A cysteine, set between a tyrosine and a glycine in a loop, lies at the heart of this binding site. The target is a bacterial cytoplasmic protein, or possibly one domain of it, and the binder is a 118-residue nanobody.

Target sequence: MHNKTYLEKVNRCGCFHCLEIFSPDEIFEWIDNEDTALCPYCGIDSVIGESDVLHITEEFLKGMRKRWFSLE

Starting nanobody: QVQLVESGGGLVQPGGSLRLSCAASGFTLSRYAMNWYRQVPGQGLEWVTSISSRERTRYADSVKGRFTVSRDNPKSTVSLQMNSLKPEDTGVYYCMAPVIYDRLEYHWGQGTQVTVSS

Computed backbone of the complex, before any changes:
């Protein structure tokens, strides 16, 4: 779970539902007392932040979508 | 209670167009994103498009340039304009809203059938 404190420190976020990659500054909704971001495009709680050890690519996001949502 | 009802499906020839509607009740549509999915025969469920409460849109690669999602908040509807339809677009189309009460809950419609055939 990537909370607000963590996501404010990352350069980029990705949504593994709609596959958009965006700045954390675009996030305008939080649930679970700011523990969970909602994607500013699809509204799903599927937002992750990029880090030194986790690089966000479209291929990575598609893999997560298949694993978490079983979507094609 | 939250209810989503899709309509506008039907039979159309390849290259034709259809406009689907998703009528929402039991919640304030303007506050939430809406998503469209489709179930193609013999395949898994496929995400098609999203529109946020601020009208930001995303499209699956397979429909980009052919489909347009829009919302009409006063009428509590979201629409999917489908142009240049192909046989592979055949399927049952569902709308879904991720609505927040105590927690994020996904609410689905019953679906509407789209058939693209000669």
């Amino acid at each position: 779970m990537h909370n607000k404190t963590y996501l404010e420190k990352v350069n980029r976020c990705g949504c593994f539902h709609c596959l958009e990659i965006f700045s954390p500054d675009e996030i305008f909704e939080w649930i679970d007392n700011e523990d969970t971001a909602l994607c500013p495009y699809c509204g799903i709680d599927s937002v992750i932040g990029e880090s030194d050890v986790l690089h966000i690519t479209e291929e990575f996001l598609k893999g997560m979508r298949k694993r978490w949502f079983s979507l094609e | 209670q939250v209810q989503l009802v899709e309509s506008g499906g039907g039979l159309v020839q390849p290259g034709g167009s259809l406009r689907l509607s998703c009528a929402a009740s039991g919640f304030t549509l303007s506050r939430y994103a809406m998503n469209w999915y489709r179930q193609v025969p013999g395949q898994g469920l496929e995400w098609v498009t999203s529109i946020s409460s601020r009208e930001r849109t995303r499209y699956a690669d397979s429909v980009k340039g052919r489909f347009t999602v829009s919302r009409d908040n006063p009428k509590s509807t979201v629409s999917l304009q489908m142009n240049s339809l192909k046989p592979e677009d055949t399927g049952v189309y569902y709308c879904m809203a991720p609505v927040i009460y105590d927690r994020l809950e996904y609410h689905w419609g019953q679906g509407t059938q789209v058939t693209v055939s000669s």

All structures here are computed, and each change in binding reflects how a structure prediction model rates the variant's interface, with nothing measured. Residues are numbered sequentially along each chain, without an antibody numbering scheme.

That cysteine is the target's Cys42. At the start, the nanobody's Ala33 and Ser50 rest against it, and Asn35 hydrogen bonds to its backbone. CDR2 lies along the target's Pro40 and Tyr41, while CDR3 covers its Gly43, Ile44 and Asp45. From the framework, Tyr37, Leu45 and Trp47 meet the target's His17, Cys18 and Leu71. Each trial alters the nanobody and is compared with the baseline, the best design up to that point.

What happens with Ser52→Val + Arg54→Gln in CDR2? Predicted affinity is far lower. In the baseline, Ser52 hydrogen bonds to the backbone of the target's Pro40 and lies against Tyr41, sharing a backbone hydrogen bond with it, while Arg54 rests on the target's Phe28. The variant cannot be placed reliably, so its contacts are unknown. Valine is branched and lacks a hydroxyl, which may suit this close polar fit poorly, but the effects of the two substitutions cannot be separated.

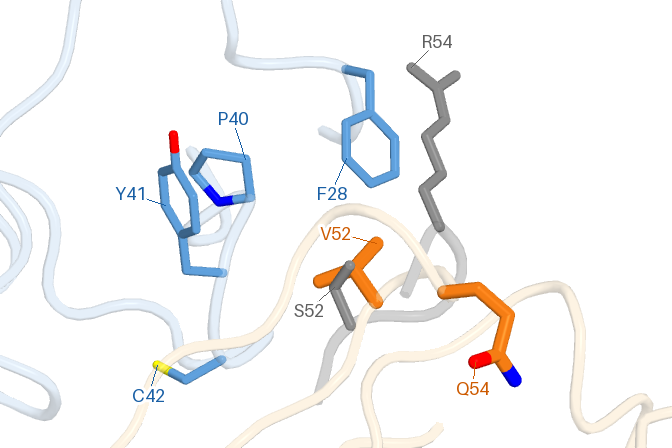
Ser52→Val + Arg54→Gln near the target's Phe28, Pro40, Tyr41 and Cys42, with old side chains in gray, new ones in orange and target residues in blue. In every panel, a dashed line is a polar contact in that particular model; the description keeps to bonds found in a majority of the models.

How does Ser52→Asn fare? It comes out behind in the prediction. Asparagine still hydrogen bonds to the backbone of the target's Pro40 and presses against both Pro40 and Tyr41, but the backbone hydrogen bond with Tyr41 disappears. Over in CDR3, Ile100 loses touch with the target's Ile31. Polarity alone seems insufficient here, and serine's small size probably lets the two backbones approach closely.

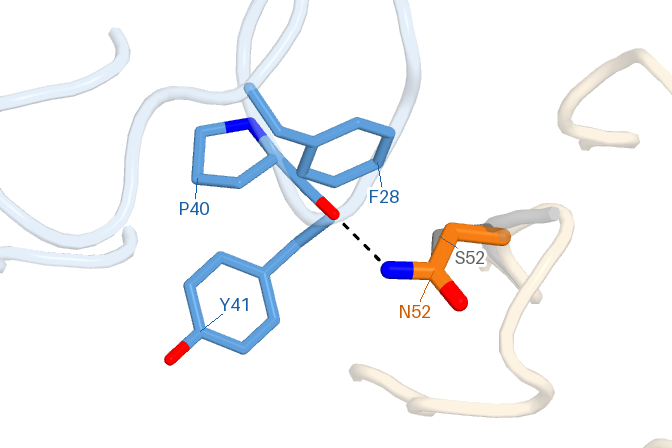
Ser52→Asn beside the target's Phe28, Pro40 and Tyr41.

What is the effect of Ile51→Leu + Arg58→Ser, also in CDR2? The pair is predicted to be beneficial and becomes the baseline. Position 51 only grazes the target's Tyr41 with either side chain. Ser58 keeps arginine's contacts with the target's Cys18, Glu20 and Tyr41, including a hydrogen bond to the Cys18 backbone, and replaces the salt bridge to Glu20 with a hydrogen bond. A short polar group may serve this spot without the cost of ordering a long, flexible chain, although neither substitution can be credited individually.

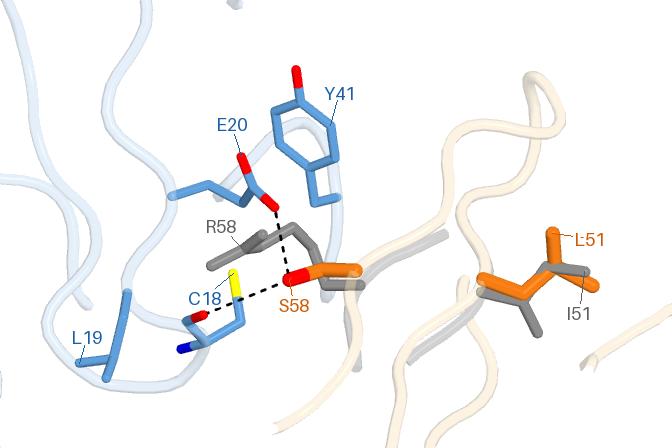
Ile51→Leu + Arg58→Ser with the target's Cys18, Leu19, Glu20 and Tyr41.

Where does Ser50→His leave the design? This CDR2 substitution is predicted to be severely damaging. Serine sits directly against the target's Cys42, and with histidine in its place no dependable binding arrangement emerges. The likely reason is that an imidazole ring needs more room than this spot offers.

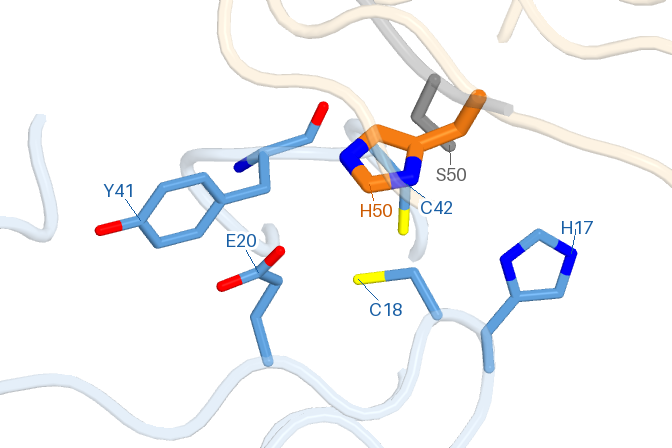
Ser50→His among the target's His17, Cys18, Glu20, Tyr41 and Cys42.

And what of Ser50→Val? It scores far below the baseline. Valine keeps the contact with the target's Cys42 and also reaches Tyr41, to which the nanobody's Arg56 now makes a hydrogen bond. However, Ser52 loses its hydrogen bonds to the target's Pro40 and Tyr41, and framework Leu45 loses its backbone hydrogen bond with the target's Glu72. Even this modest extra bulk appears to wedge the partners out of alignment.

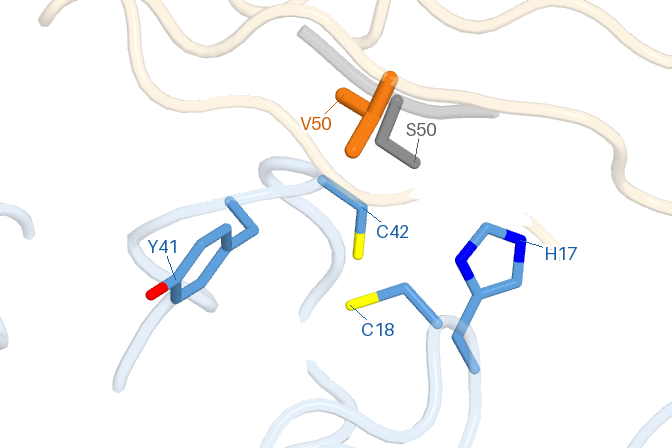
Ser50→Val next to the target's His17, Cys18, Tyr41 and Cys42.

How does the prediction respond to Ser58→Asp? The variant comes out far behind. Serine's hydrogen bonds to the target's Glu20 and Cys18 backbone vanish, as does its packing against Cys18 and Tyr41. Aspartate instead puts a negative charge next to the negative Glu20. Elsewhere, Ser52 loses its bond to the target's Pro40, while Leu104 picks up a contact with the target's Ile31. Repulsion is the natural inference, especially as arginine and serine can both donate hydrogen bonds here and a charged aspartate cannot.

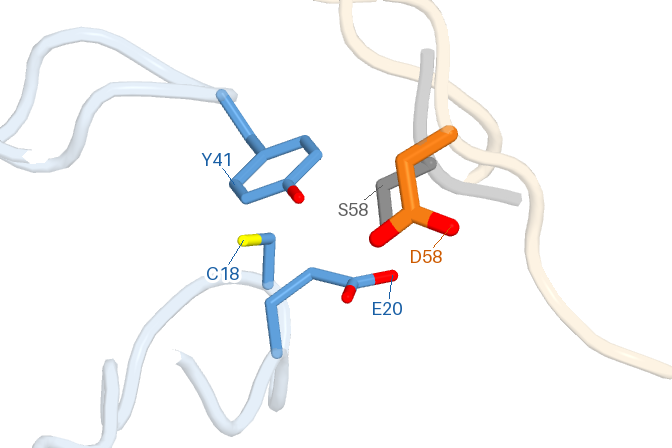
Ser58→Asp with the target's Cys18, Glu20 and Tyr41.

What does Ser50→Ala do? Predicted affinity is higher, and the substitution is carried forward. Alanine touches the target's Cys42 as serine does, and the variant gains even though Ser58 gives up its hydrogen bond to the target's Cys18 backbone. No new contact accounts for this. Serine's hydroxyl has no evident partner on the target, so removing it may relieve crowding or avoid burying an unpaired polar group. Together with histidine and valine, the result suggests a very tight space.

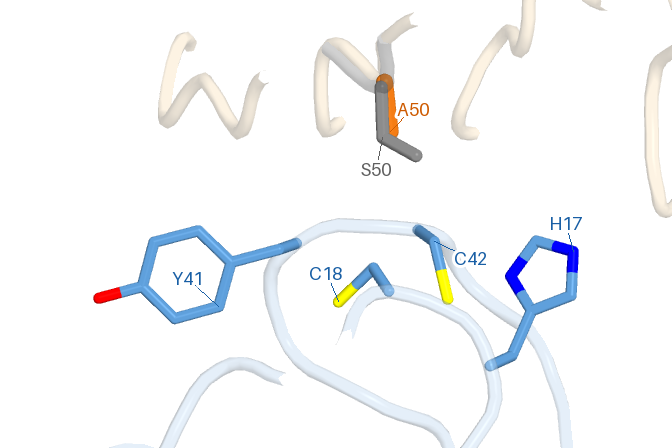
Ser50→Ala beside the target's His17, Cys18, Tyr41 and Cys42.

What follows from Ala33→Leu + Arg56→Trp, in CDR1 and CDR2 respectively? The combination is predicted to be strongly deleterious. In the baseline, Ala33 touches the target's Cys42, while Arg56 lies against the target's Tyr41 and forms a salt bridge with its Glu26. The variant yields no trustworthy model of the complex. Leucine could crowd the cysteine, and tryptophan cannot supply the charge pairing, so either or both may be responsible.

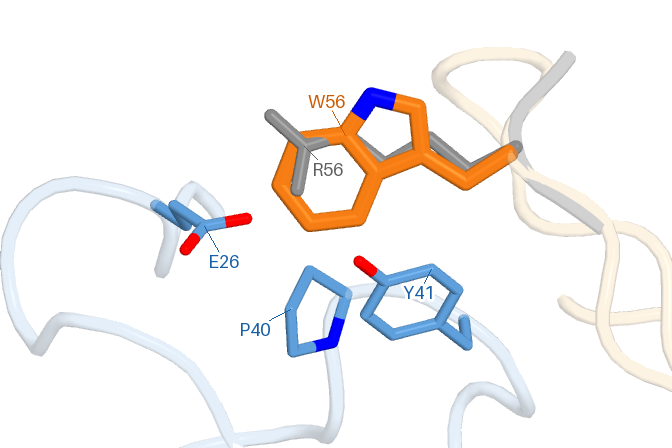
Arg56→Trp near the target's Glu26, Pro40 and Tyr41, with the variant overlaid on the earlier design's pose.

How does Ile100→Val in CDR3 compare? It is predicted to be neutral, and the baseline keeps isoleucine. In the current model, isoleucine touches the target's Ile31 and Leu38, whereas valine, one carbon shorter, reaches only Ile31. The Leu38 contact seems to contribute little, and either branched hydrophobic side chain can serve.

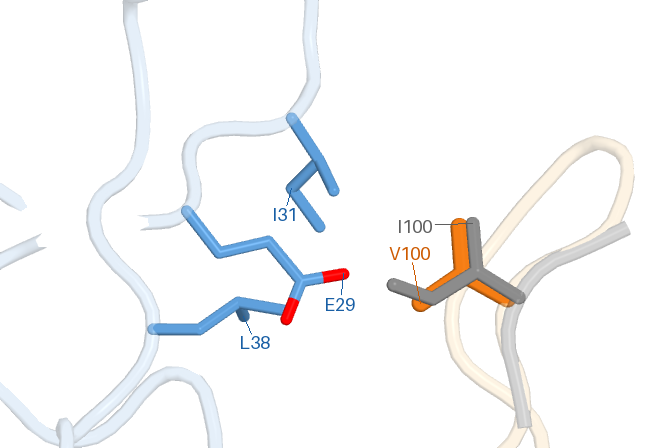
Ile100→Val with the target's Glu29, Ile31 and Leu38.

What about Pro98→Ile, in the same loop? Predicted affinity is lower. Isoleucine lies on the target's Gly43 and Ile44 just as proline does, but the nanobody's Ala33 parts from the target's Cys42. Proline's compact ring restrains the backbone and may hold CDR3 in a shape that lets CDR1 settle against the target as well.

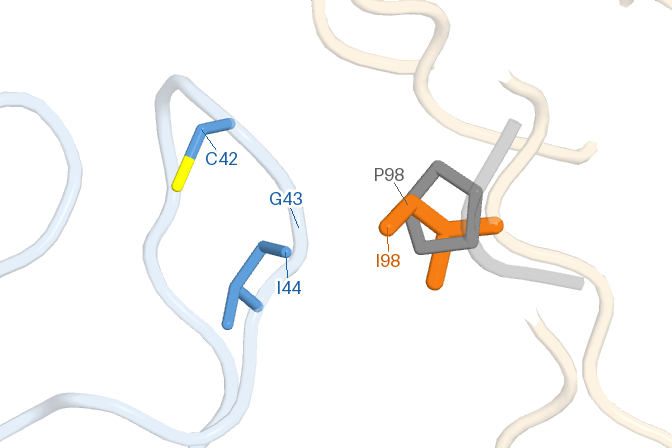
Pro98→Ile against the target's Cys42, Gly43 and Ile44.

How do Arg54→Glu + Pro98→Val perform together? The variant scores below the baseline. Glu54 still rests on the target's Phe28, while Val98 keeps the contact with the target's Ile44 but loses Gly43. New contacts, from Arg56 to the target's Pro40 and from Leu104 to its Leu38, come with another separation of Ala33 from Cys42. That echo of the previous trial casts suspicion on the removal of proline, though the charge reversal at position 54 may also contribute.

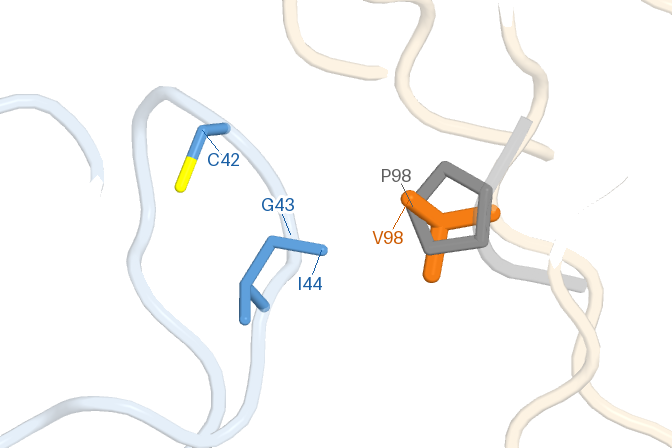
Pro98→Val beside the target's Cys42, Gly43 and Ile44.

What comes of Tyr106→Trp in CDR3? It is predicted to be advantageous, and this variant takes over as the baseline. Tyrosine lies on the target's Ile44 and hydrogen bonds to its Asp45. Tryptophan gives up that bond, stays on Ile44 and extends to the target's Phe69, a helical residue. The broader ring plausibly buries enough hydrophobic surface to outweigh the polar bond. Ile100 also lets go of the target's Leu38, a contact that already looks dispensable.

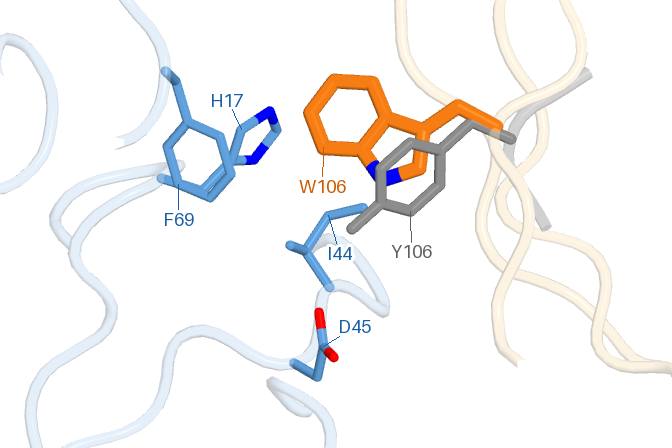
Tyr106→Trp with the target's His17, Ile44, Asp45 and Phe69.

What difference does Arg54→Thr make? Predicted affinity is about the same, so arginine stays. Threonine maintains the contact with the target's Phe28, although Ser52 loses its hydrogen bond to the target's Pro40 backbone. Neither length nor positive charge seems essential at position 54, and that bond to Pro40 can apparently be spared in this setting. This lends some support to blaming the partner substitutions in the earlier paired trials, although glutamine and glutamate remain untested alone.

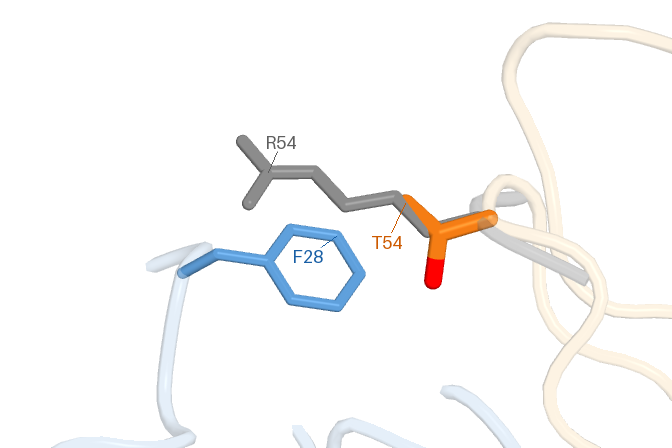
Arg54→Thr next to the target's Phe28.

How does Leu104→Arg in CDR3 turn out? It comes out behind in the prediction. Leucine lies against the target's Ile44 and Asp45, whereas arginine leaves Ile44 and forms salt bridges with the target's Asp32 and Asp45. The nanobody's Val99 and Asp102 gain contacts with the target's Leu38 and Ile31 respectively. Meanwhile Pro98, Ile100 and Leu45 come away from the target's Gly43, Ile31 and Leu71. The longer side chain seems to rearrange the loop, at a cost in packing that the charge pairs do not repay.

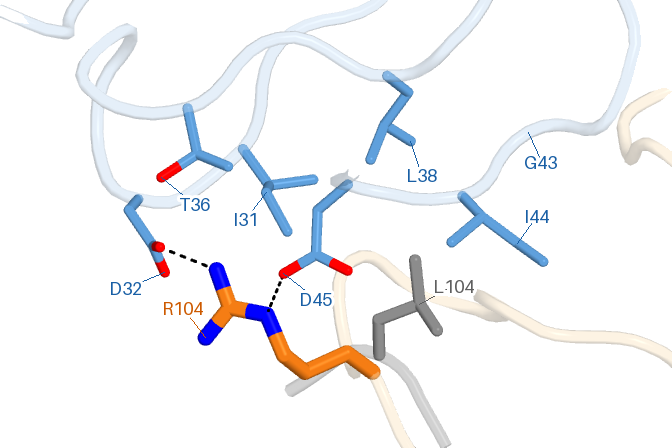
Leu104→Arg among the target's Ile31, Asp32, Thr36, Leu38, Gly43, Ile44 and Asp45.

What is the result of Arg31→Lys in CDR1? It is predicted to be tolerated, with no real gain or loss, and the baseline stands. Both side chains merely brush the target's Glu29. Exchanging one long positive residue for another at the rim of the interface would be expected to matter little.

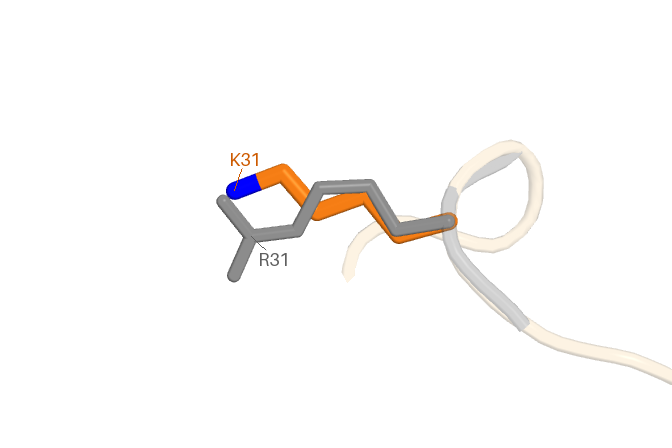
Arg31→Lys, with no target residue near enough to be drawn.

And how does Leu104→Tyr fare? Predicted affinity is much lower. Tyrosine keeps leucine's contacts with the target's Ile44 and Asp45, adds a hydrogen bond to Asp45 and reaches the target's Ile31, while Val99 meets the target's Leu38. Yet Ile100 loses Ile31, framework Leu45 loses Leu71, and Ala33 loses Cys42. As with arginine, a larger residue appears to win local contacts while unseating other parts of the nanobody.

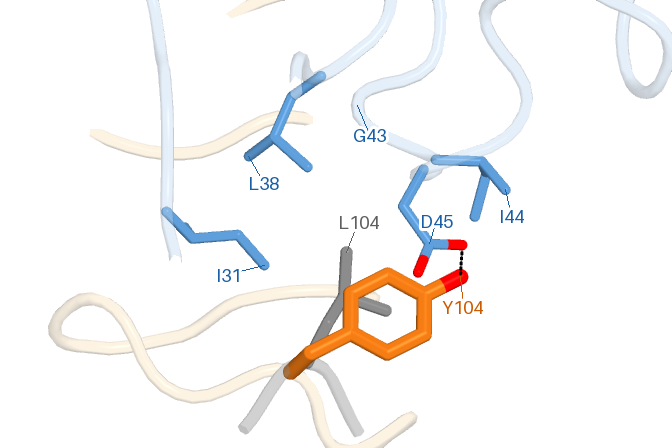
Leu104→Tyr with the target's Ile31, Leu38, Gly43, Ile44 and Asp45.

The best design overall carries Ser50→Ala + Ile51→Leu + Arg58→Ser + Tyr106→Trp. It scores far above the starting nanobody in the prediction, and its interface is modelled with confidence.

Final nanobody: QVQLVESGGGLVQPGGSLRLSCAASGFTLSRYAMNWYRQVPGQGLEWVTALSSRERTSYADSVKGRFTVSRDNPKSTVSLQMNSLKPEDTGVYYCMAPVIYDRLEWHWGQGTQVTVSS

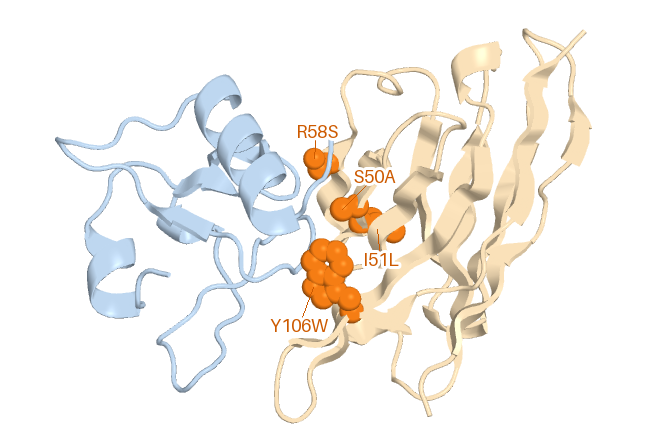
The whole final complex, with the target in pale blue, the nanobody in pale orange and the side chains that differ from the start as orange spheres.

The predictions favor a binder that fits closely around the target's loop from Pro40 to Asp45. Against Cys42, they favor alanine at nanobody position 50, with Ala33 alongside and Asn35 bonding to the cysteine's backbone. Small, polar Ser52 suits the backbone of the target's Pro40 and Tyr41. The target's acidic residues are met by a hydrogen bond donor, Ser58, at Glu20 and a positive side chain, Arg56, at Glu26. Framework Tyr37, Leu45 and Trp47 cover the target's His17, Cys18 and Leu71, though their preferences are untested, as are those of Asn35 and, individually, Ala33 and Arg56.

In CDR3, the predictions favor nonpolar packing around the target's Ile44, with proline at position 98, leucine at 104 and tryptophan at 106 reaching across to the target's Phe69. Nanobody positions 31, 54 and 100 allow some latitude. The changes to avoid are added bulk at 50 or 52, a negative charge at 58, replacement of Pro98 with a branched residue, and larger side chains at 104 that gain polar bonds while disturbing the surrounding fit.